The target is a DUF7668 domain-containing protein from Alphaproteobacteria.

Target sequence: MSLISLAKDDTEHRVPEPWRTKFRQIAEAFAAGDFQLNDHSIEGLAPIDLASADFFRDSSRAYGDDLASLDDATWERSVYCWIDGHWEFLVDLTTEHEPVSDLALHARLEERTGLLILDSVHVP

Starting minibinder sequence: MSIEERFLRALEEFAEEEGYSDRTADLYYRRFLRQAARRGPDWAARYIRRFEYYYSSYREFLRERREQ

The two are predicted to dock like this:
């Protein structure tokens, strides 16, 4: 799915299938402890600096339940929205005991670059 | 004050302090309202406490990034 198919109407939308694949790959890497993606190759992501990787790791570990592969139930709650000149994605992560946890991955997608930037992992 | 009002006030405080857009705060608020309606008041109360905890951590992370 191309950037052209993402809505710019300022409303919440379900995450489209091509982007679901990308977020599943990110969640697999994070569940394996690879918060900088040093051991996982995922196309279309901006580089993750060390400070961000440390923040993602620390926030995830503070949750008290380990990250796991994304459960498909997340797609009923996870959304994107066009905000302030870019698309923002909120993807609710899966933990060992919570298929749809309160811990969310926040990412933004810039139209100019087409690169997904991972901003935060926290309870929004 | 209701649980929903507590959460909205916390979000508005975040947006004001960190320059978070009102639209992003509204996105979080609407998502919370939908889940609170589904899962009930005990979940909503727990969620707000977790939000407040993580919010403090996220503010510090953003502050550190701006200083670099």

All structures and effects on binding described here come from computation, and none has been measured by experiment.

## Step 1: F61R

With F61R, predicted binding holds steady. In helix 3 of the binder, F61 rests against target F55. Arginine keeps that contact, reaches target D58 and S59, and hydrogen bonds to S59. Its long chain and flat guanidinium group may stand in for the ring. The substitution is not kept, and the starting design remains the template, the best design so far and the basis of the next step.

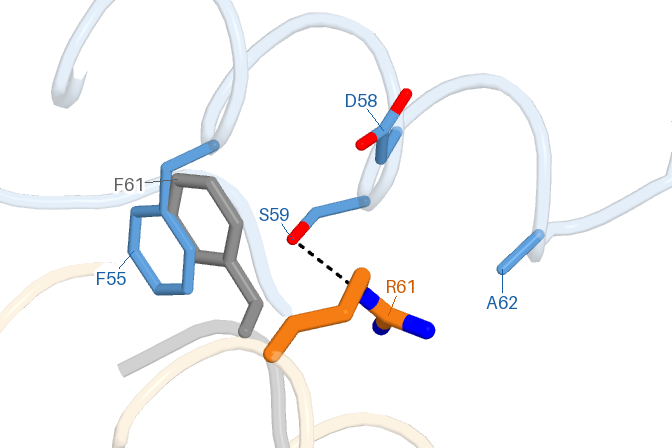
F61R near target F55, D58, S59 and A62, with the old binder laid onto the new pose (old side chain gray, new one orange, target residues blue). The close-ups each come from a single predicted structure, whose polar contacts are dashed; some don't hold up in repeat predictions, and the text doesn't count them.

## Step 2: R50Y

The predicted call on R50Y is reduced binding. Binder R50, in helix 3, forms a salt bridge with target D102, lies against target Y63 and V123, and hydrogen bonds to the backbone and side chain of Y63. Tyrosine lacks the charge for that bridge, a plausible cause of the loss. The variant cannot be placed reliably on the target, so its own contacts are unknown.

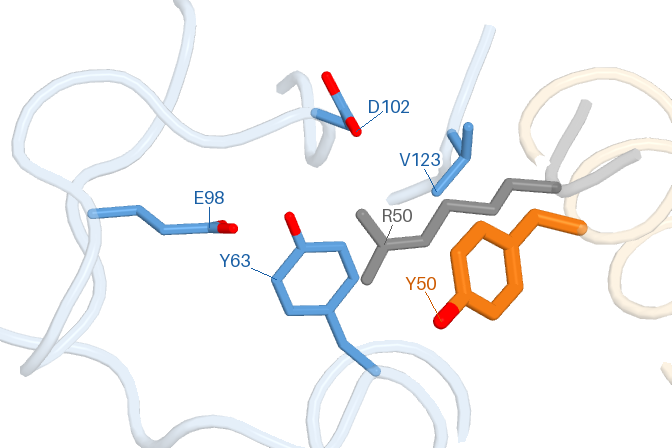
R50Y beside target Y63, E98, D102 and V123.

## Step 3: R50F

Computed binding strength for the R50F variant seems lower than for the template. Phenylalanine could in principle cover target Y63 and V123, but it can neither replace arginine's hydrogen bonds nor pair with target D102. The pose is again uncertain, though the result suggests that bulk alone does not satisfy this site.

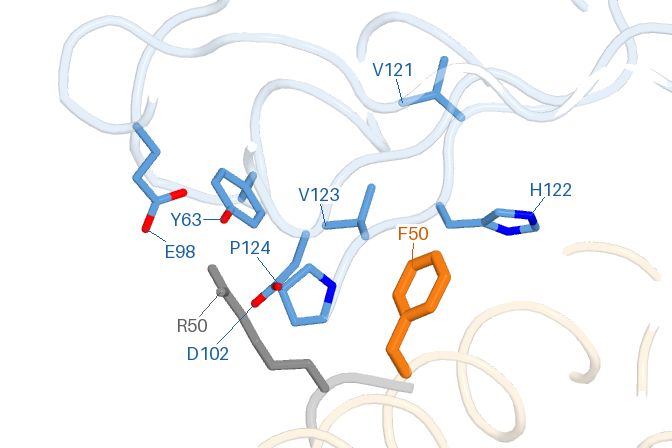
R50F with target Y63, D102 and the stretch from V121 to P124.

## Step 4: Y47Q + R50S

For Y47Q + R50S, modelled binding is weaker than that of the template. Binder Y47, one helical turn from R50, lies over target D102, V123 and P124 and hydrogen bonds to the P124 backbone. The pair removes both an aromatic ring and a positive charge from this patch. No dependable pose emerges, and the cost cannot be divided between the substitutions.

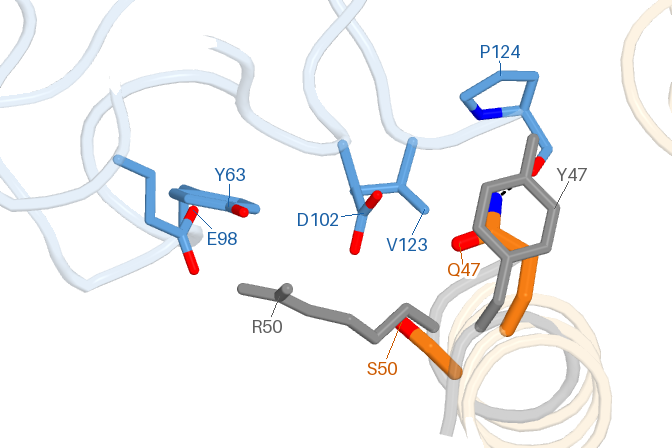
Y47Q + R50S near target Y63, D102, V123 and P124.

## Step 5: R31I + R50E

The predicted binding outlook for R31I + R50E is negative. Binder R31, in helix 2, bridges to target D92, touches L90 and hydrogen bonds to the backbone of target R77, despite that residue's like charge. Isoleucine cannot make the polar contacts, and glutamate at binder position 50 would put a negative charge near target D102. Either could hurt, and the variant's placement is unresolved.

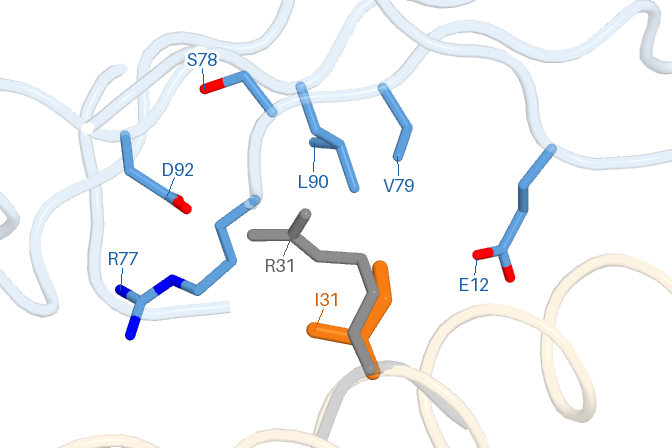
R31I, with the variant laid onto the earlier design's pose, near target R77, V79, L90 and D92.

## Step 6: Y47M

The thing to know about Y47M is that it is expected to weaken the interaction. Methionine is hydrophobic, but it has neither the broad ring that covers target V123 and P124 nor a hydroxyl to offer the P124 backbone. The site may need tyrosine's shape, although the new pose is too uncertain to confirm this.

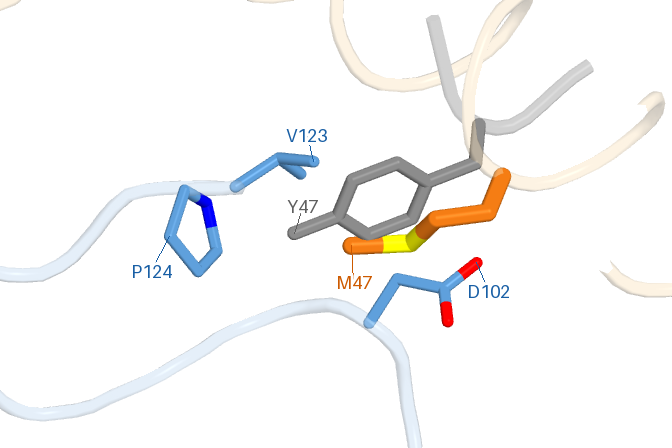
Y47M beside target D102, V123 and P124.

## Step 7: R50A

With R50A, computed binding weakens. Alanine is too short to reproduce arginine's contacts with target Y63, D102 and V123, and no trustworthy pose is found. Since a small side chain loses ground as the aromatic ones do, crowding alone is an unlikely explanation. Arginine's charge and reach probably matter.

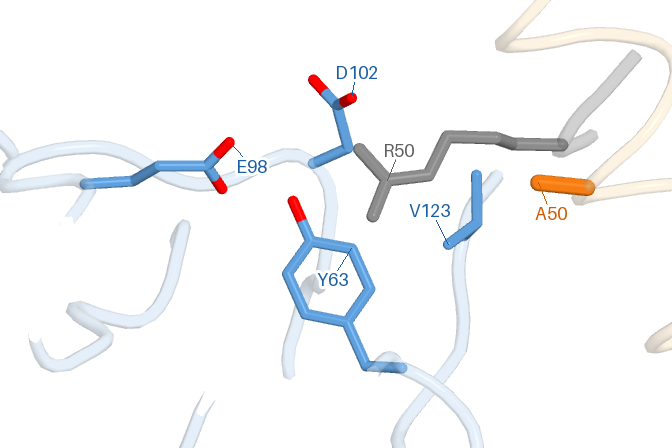
R50A with target Y63, E98, D102 and V123.

## Step 8: T24M

The predicted call on T24M is greatly enhanced binding. Binder T24, in helix 2, only grazes I83 and E88 on the target's strands, whereas methionine settles against both. The longer, flexible side chain appears to fill space that threonine leaves open.

Elsewhere, binder W43 gains contact and a hydrogen bond with target D102, and binder Y53 meets target A62, while binder Y47 loses its hydrogen bond to target P124. T24M is carried forward into the template.

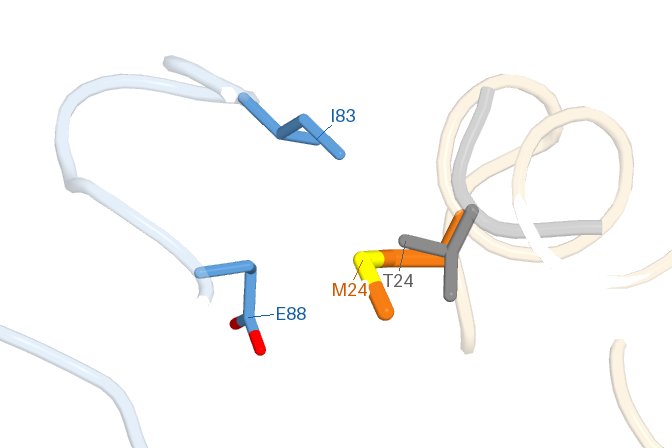
T24M beside target I83 and E88.

## Step 9: Y54W

Predicted binding strength for the Y54W variant is lower than for the template. Binder Y54, in helix 3, nestles among target S59, A62, L103, H122 and V123, with backbone hydrogen bonding at target S59 and Y63. Tryptophan still hydrogen bonds to S59 but loses the backbone bonds and the contacts with A62 and L103. The larger ring seems to fit this hollow less well.

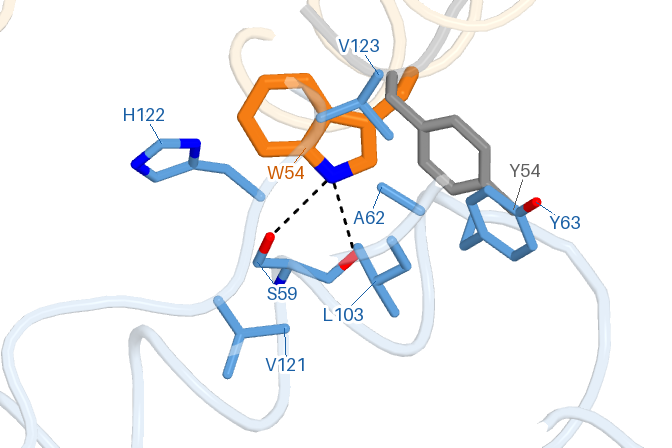
Y54W, with the old binder laid onto the new pose, among target S59, A62, Y63, L103, H122 and V123.

## Step 10: R23K

For R23K, modelled binding is on par with that of the template. Binder R23, in helix 2, forms a salt bridge with target D10 and leans on D10 and I83. Lysine keeps the bridge and gives up the close packing, so a positive charge may be enough here. The template is unchanged.

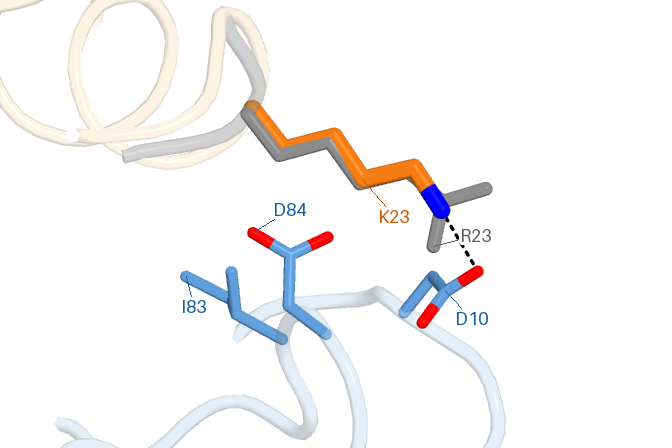
R23K near target D10, I83 and D84.

## Step 11: R31V + F61V

The computed binding outlook for R31V + F61V is strongly negative. In the template, binder R31 pairs with target D92, and binder F61 covers A51, S52 and F55 on a target helix. Valine is short, uncharged and less favorable in helices, so it could be costly at either position. Without a reliable pose or either substitution alone, their shares are unknown.

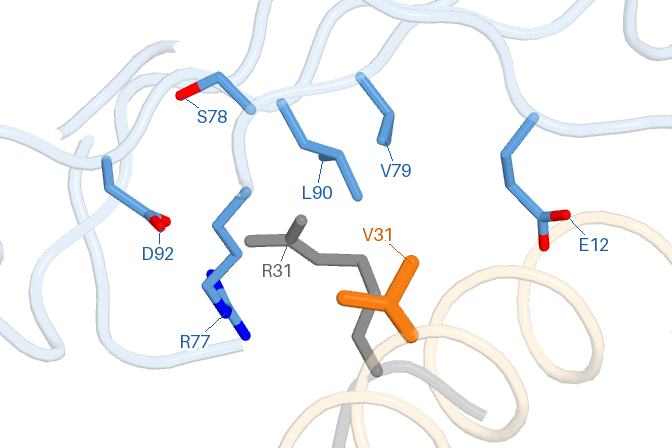
R31V near target R77, V79, L90 and D92.

## Step 12: F61K + R65Y

The thing to know about F61K + R65Y is that it greatly weakens the predicted interaction. Binder R65, near the end of helix 3, bridges to target D49 and hydrogen bonds to target S52. Tyrosine removes that charge, while lysine at binder position 61 removes the ring facing target F55. Both are plausible costs, but the variant has no well-defined placement to help separate them.

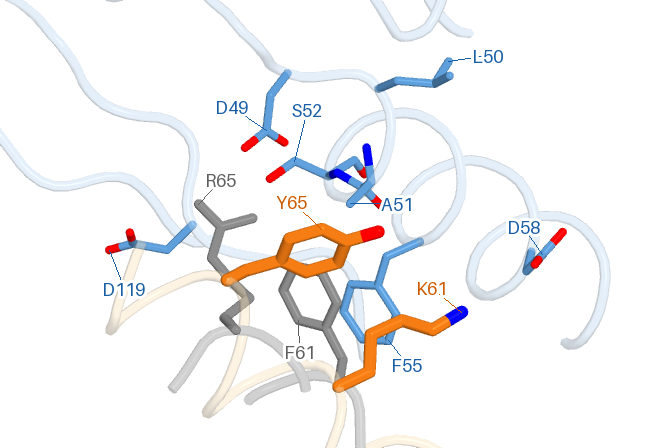
F61K + R65Y, with the variant laid onto the earlier design's pose, near target D49, A51, S52 and F55.

## Step 13: R34K

With R34K, predicted binding weakens. Binder R34, in helix 2, forms a salt bridge with target E12, and so does lysine, so the contacts do not explain the loss. Arginine's broader charged group may pair with better geometry. A swap tolerated at binder position 23 is therefore not necessarily tolerated elsewhere.

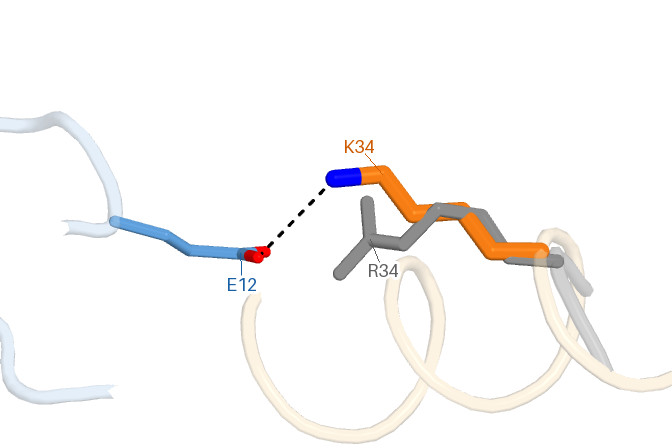
R34K beside target E12.

## Step 14: L27F + F61L

The predicted call on L27F + F61L is reduced binding. Binder L27, in helix 2, touches target E12 and L90, and phenylalanine extends this to V79, C81 and I83. Meanwhile binder M24 loses target I83, perhaps through competition with the new ring. Leucine at binder position 61 keeps target F55 but trades A51 and S52 for D58 and S59. This step cannot assign the loss, but it shows that a wider footprint at one position does not guarantee a better design.

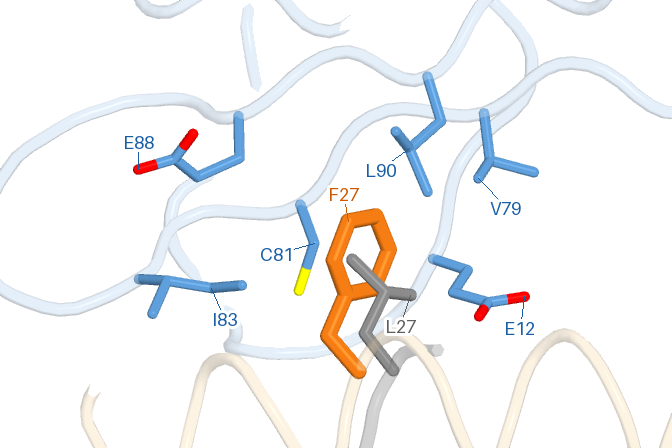
L27F among target E12, V79, C81, I83 and L90.

## Step 15: F61N

Computed binding strength for the F61N variant is far lower than for the template. Asparagine is short and polar, and probably cannot cover target A51, S52 and F55 as phenylalanine does. Its actual position is unresolved. Because arginine is tolerated here in the starting design, lost size and surface are a likelier cause than polarity alone.

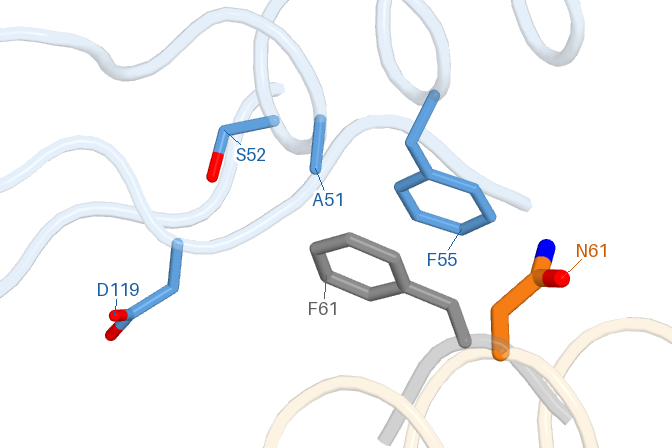
F61N, with the variant laid onto the earlier design's pose, near target A51, S52 and F55.

## Step 16: Y53K

For Y53K, modelled binding is much weaker than that of the template. Binder Y53, in helix 3, rests on target A62, which lysine hardly reaches. A ring is a good cover for an alanine methyl group, but this local change does not readily explain so large a drop. Wider shifts may contribute: binder Y58 loses target S120 and H122, and binder R30 loses its salt bridge to target E12, although other contacts form.

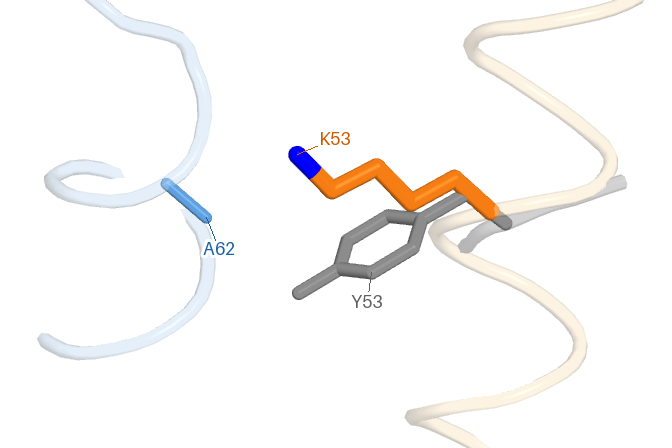
Y53K beside target A62.

## Step 17: F61L

The predicted binding outlook for F61L is negative. As in step 14, leucine holds target F55 but moves from A51 and S52 to D58 and S59. Binder M24 again loses target I83, so that shift does not require L27F, whose own effect remains unknown. Hydrophobicity alone seems insufficient at binder position 61. A large side chain with a flat end, which phenylalanine and arginine share, fits the results better.

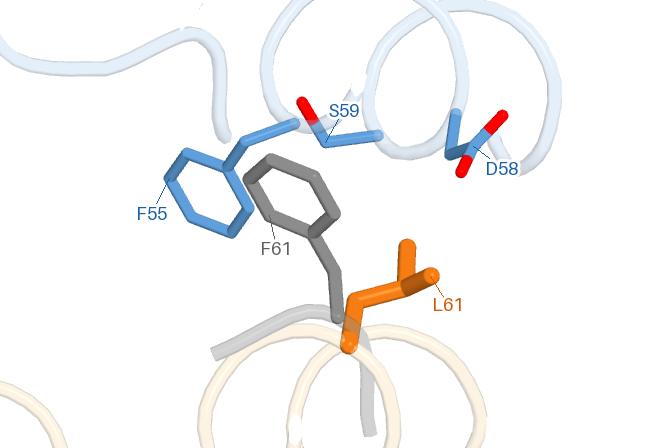
F61L, with the old binder laid onto the new pose, near target F55, D58 and S59.

## Step 18: F7Y + R23K

The thing to know about F7Y + R23K is that it strengthens the predicted interaction. Binder F7, in helix 1, has no consistent contact with the target. Tyrosine meets target P124 and hydrogen bonds to its backbone, a bond the added hydroxyl makes possible. Binder K23 keeps the bridge to target D10 and the contact with I83, and binder Y47 regains its hydrogen bond to target P124.

Since R23K alone is neutral on the same template, F7Y is the likely source of the gain. Both substitutions are carried forward.

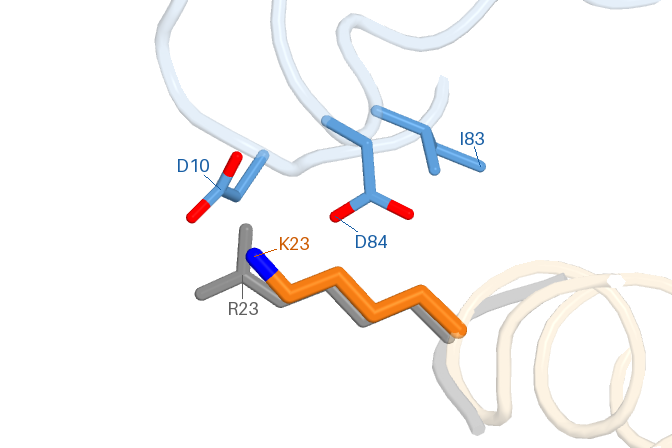
R23K beside target D10, I83 and D84.

## Step 19: Y58K

With Y58K, predicted binding improves greatly. Binder Y58, in helix 3, lies against target F55, S120 and H122. Lysine gives up H122 but keeps F55 and S120, adding a salt bridge to target D119 and a hydrogen bond to S120. Its hydrocarbon stem apparently preserves enough packing while its charged tip finds an acidic partner. Elsewhere, binder R39 regains a bridge to target D102, while binder R50 loses one to target E98. Y58K is kept.

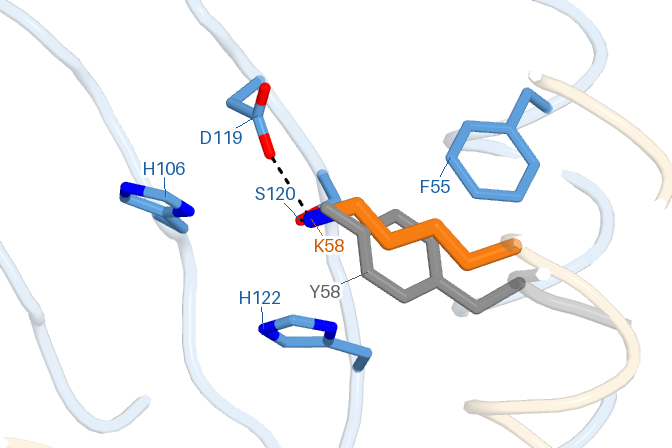
Y58K among target F55, H106, D119, S120 and H122.

## What this target wants

The best design overall is F7Y + R23K + T24M + Y58K, which is predicted to bind far better than the starting design.

Final sequence: MSIEERYLRALEEFAEEEGYSDKMADLYYRRFLRQAARRGPDWAARYIRRFEYYYSSKREFLRERREQ

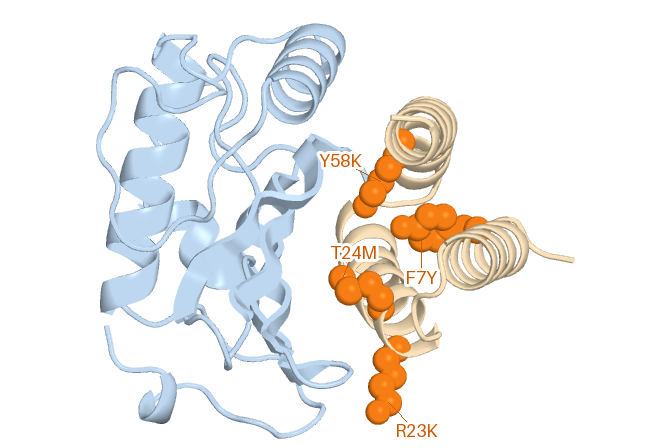
The whole final complex, with the target pale blue, the binder pale orange and the side chains that differ from the start as orange spheres.

The predictions favor an interface carried by binder helices 2 and 3, with positive side chains facing the target's acidic residues. The clearest cases are binder R50 at target D102, binder K58 at target D119 and binder R34 at target E12, where arginine is preferred to lysine. Binder position 23 accepts either. Binder R31 and R65, facing target D92 and D49, also look worth keeping, though they are changed only alongside other substitutions.

Between these charges, the predictions favor side chains that match the local shape. Binder position 24 benefits from methionine's reach toward the target strands, and position 61 from a large, flat group against target F55. Tyrosine is favored at binder positions 7 and 47 around target P124, at 53 over target A62, and at 54 between target S59 and L103.

They disfavor removing the charge at binder position 50, shrinking 61, enlarging 54 to tryptophan and replacing the rings at 47 or 53. Added positive charge appears to need a partner: tyrosine to lysine is a large predicted gain at binder position 58, where it reaches target D119, and a large predicted loss at 53, where it forms no salt bridge.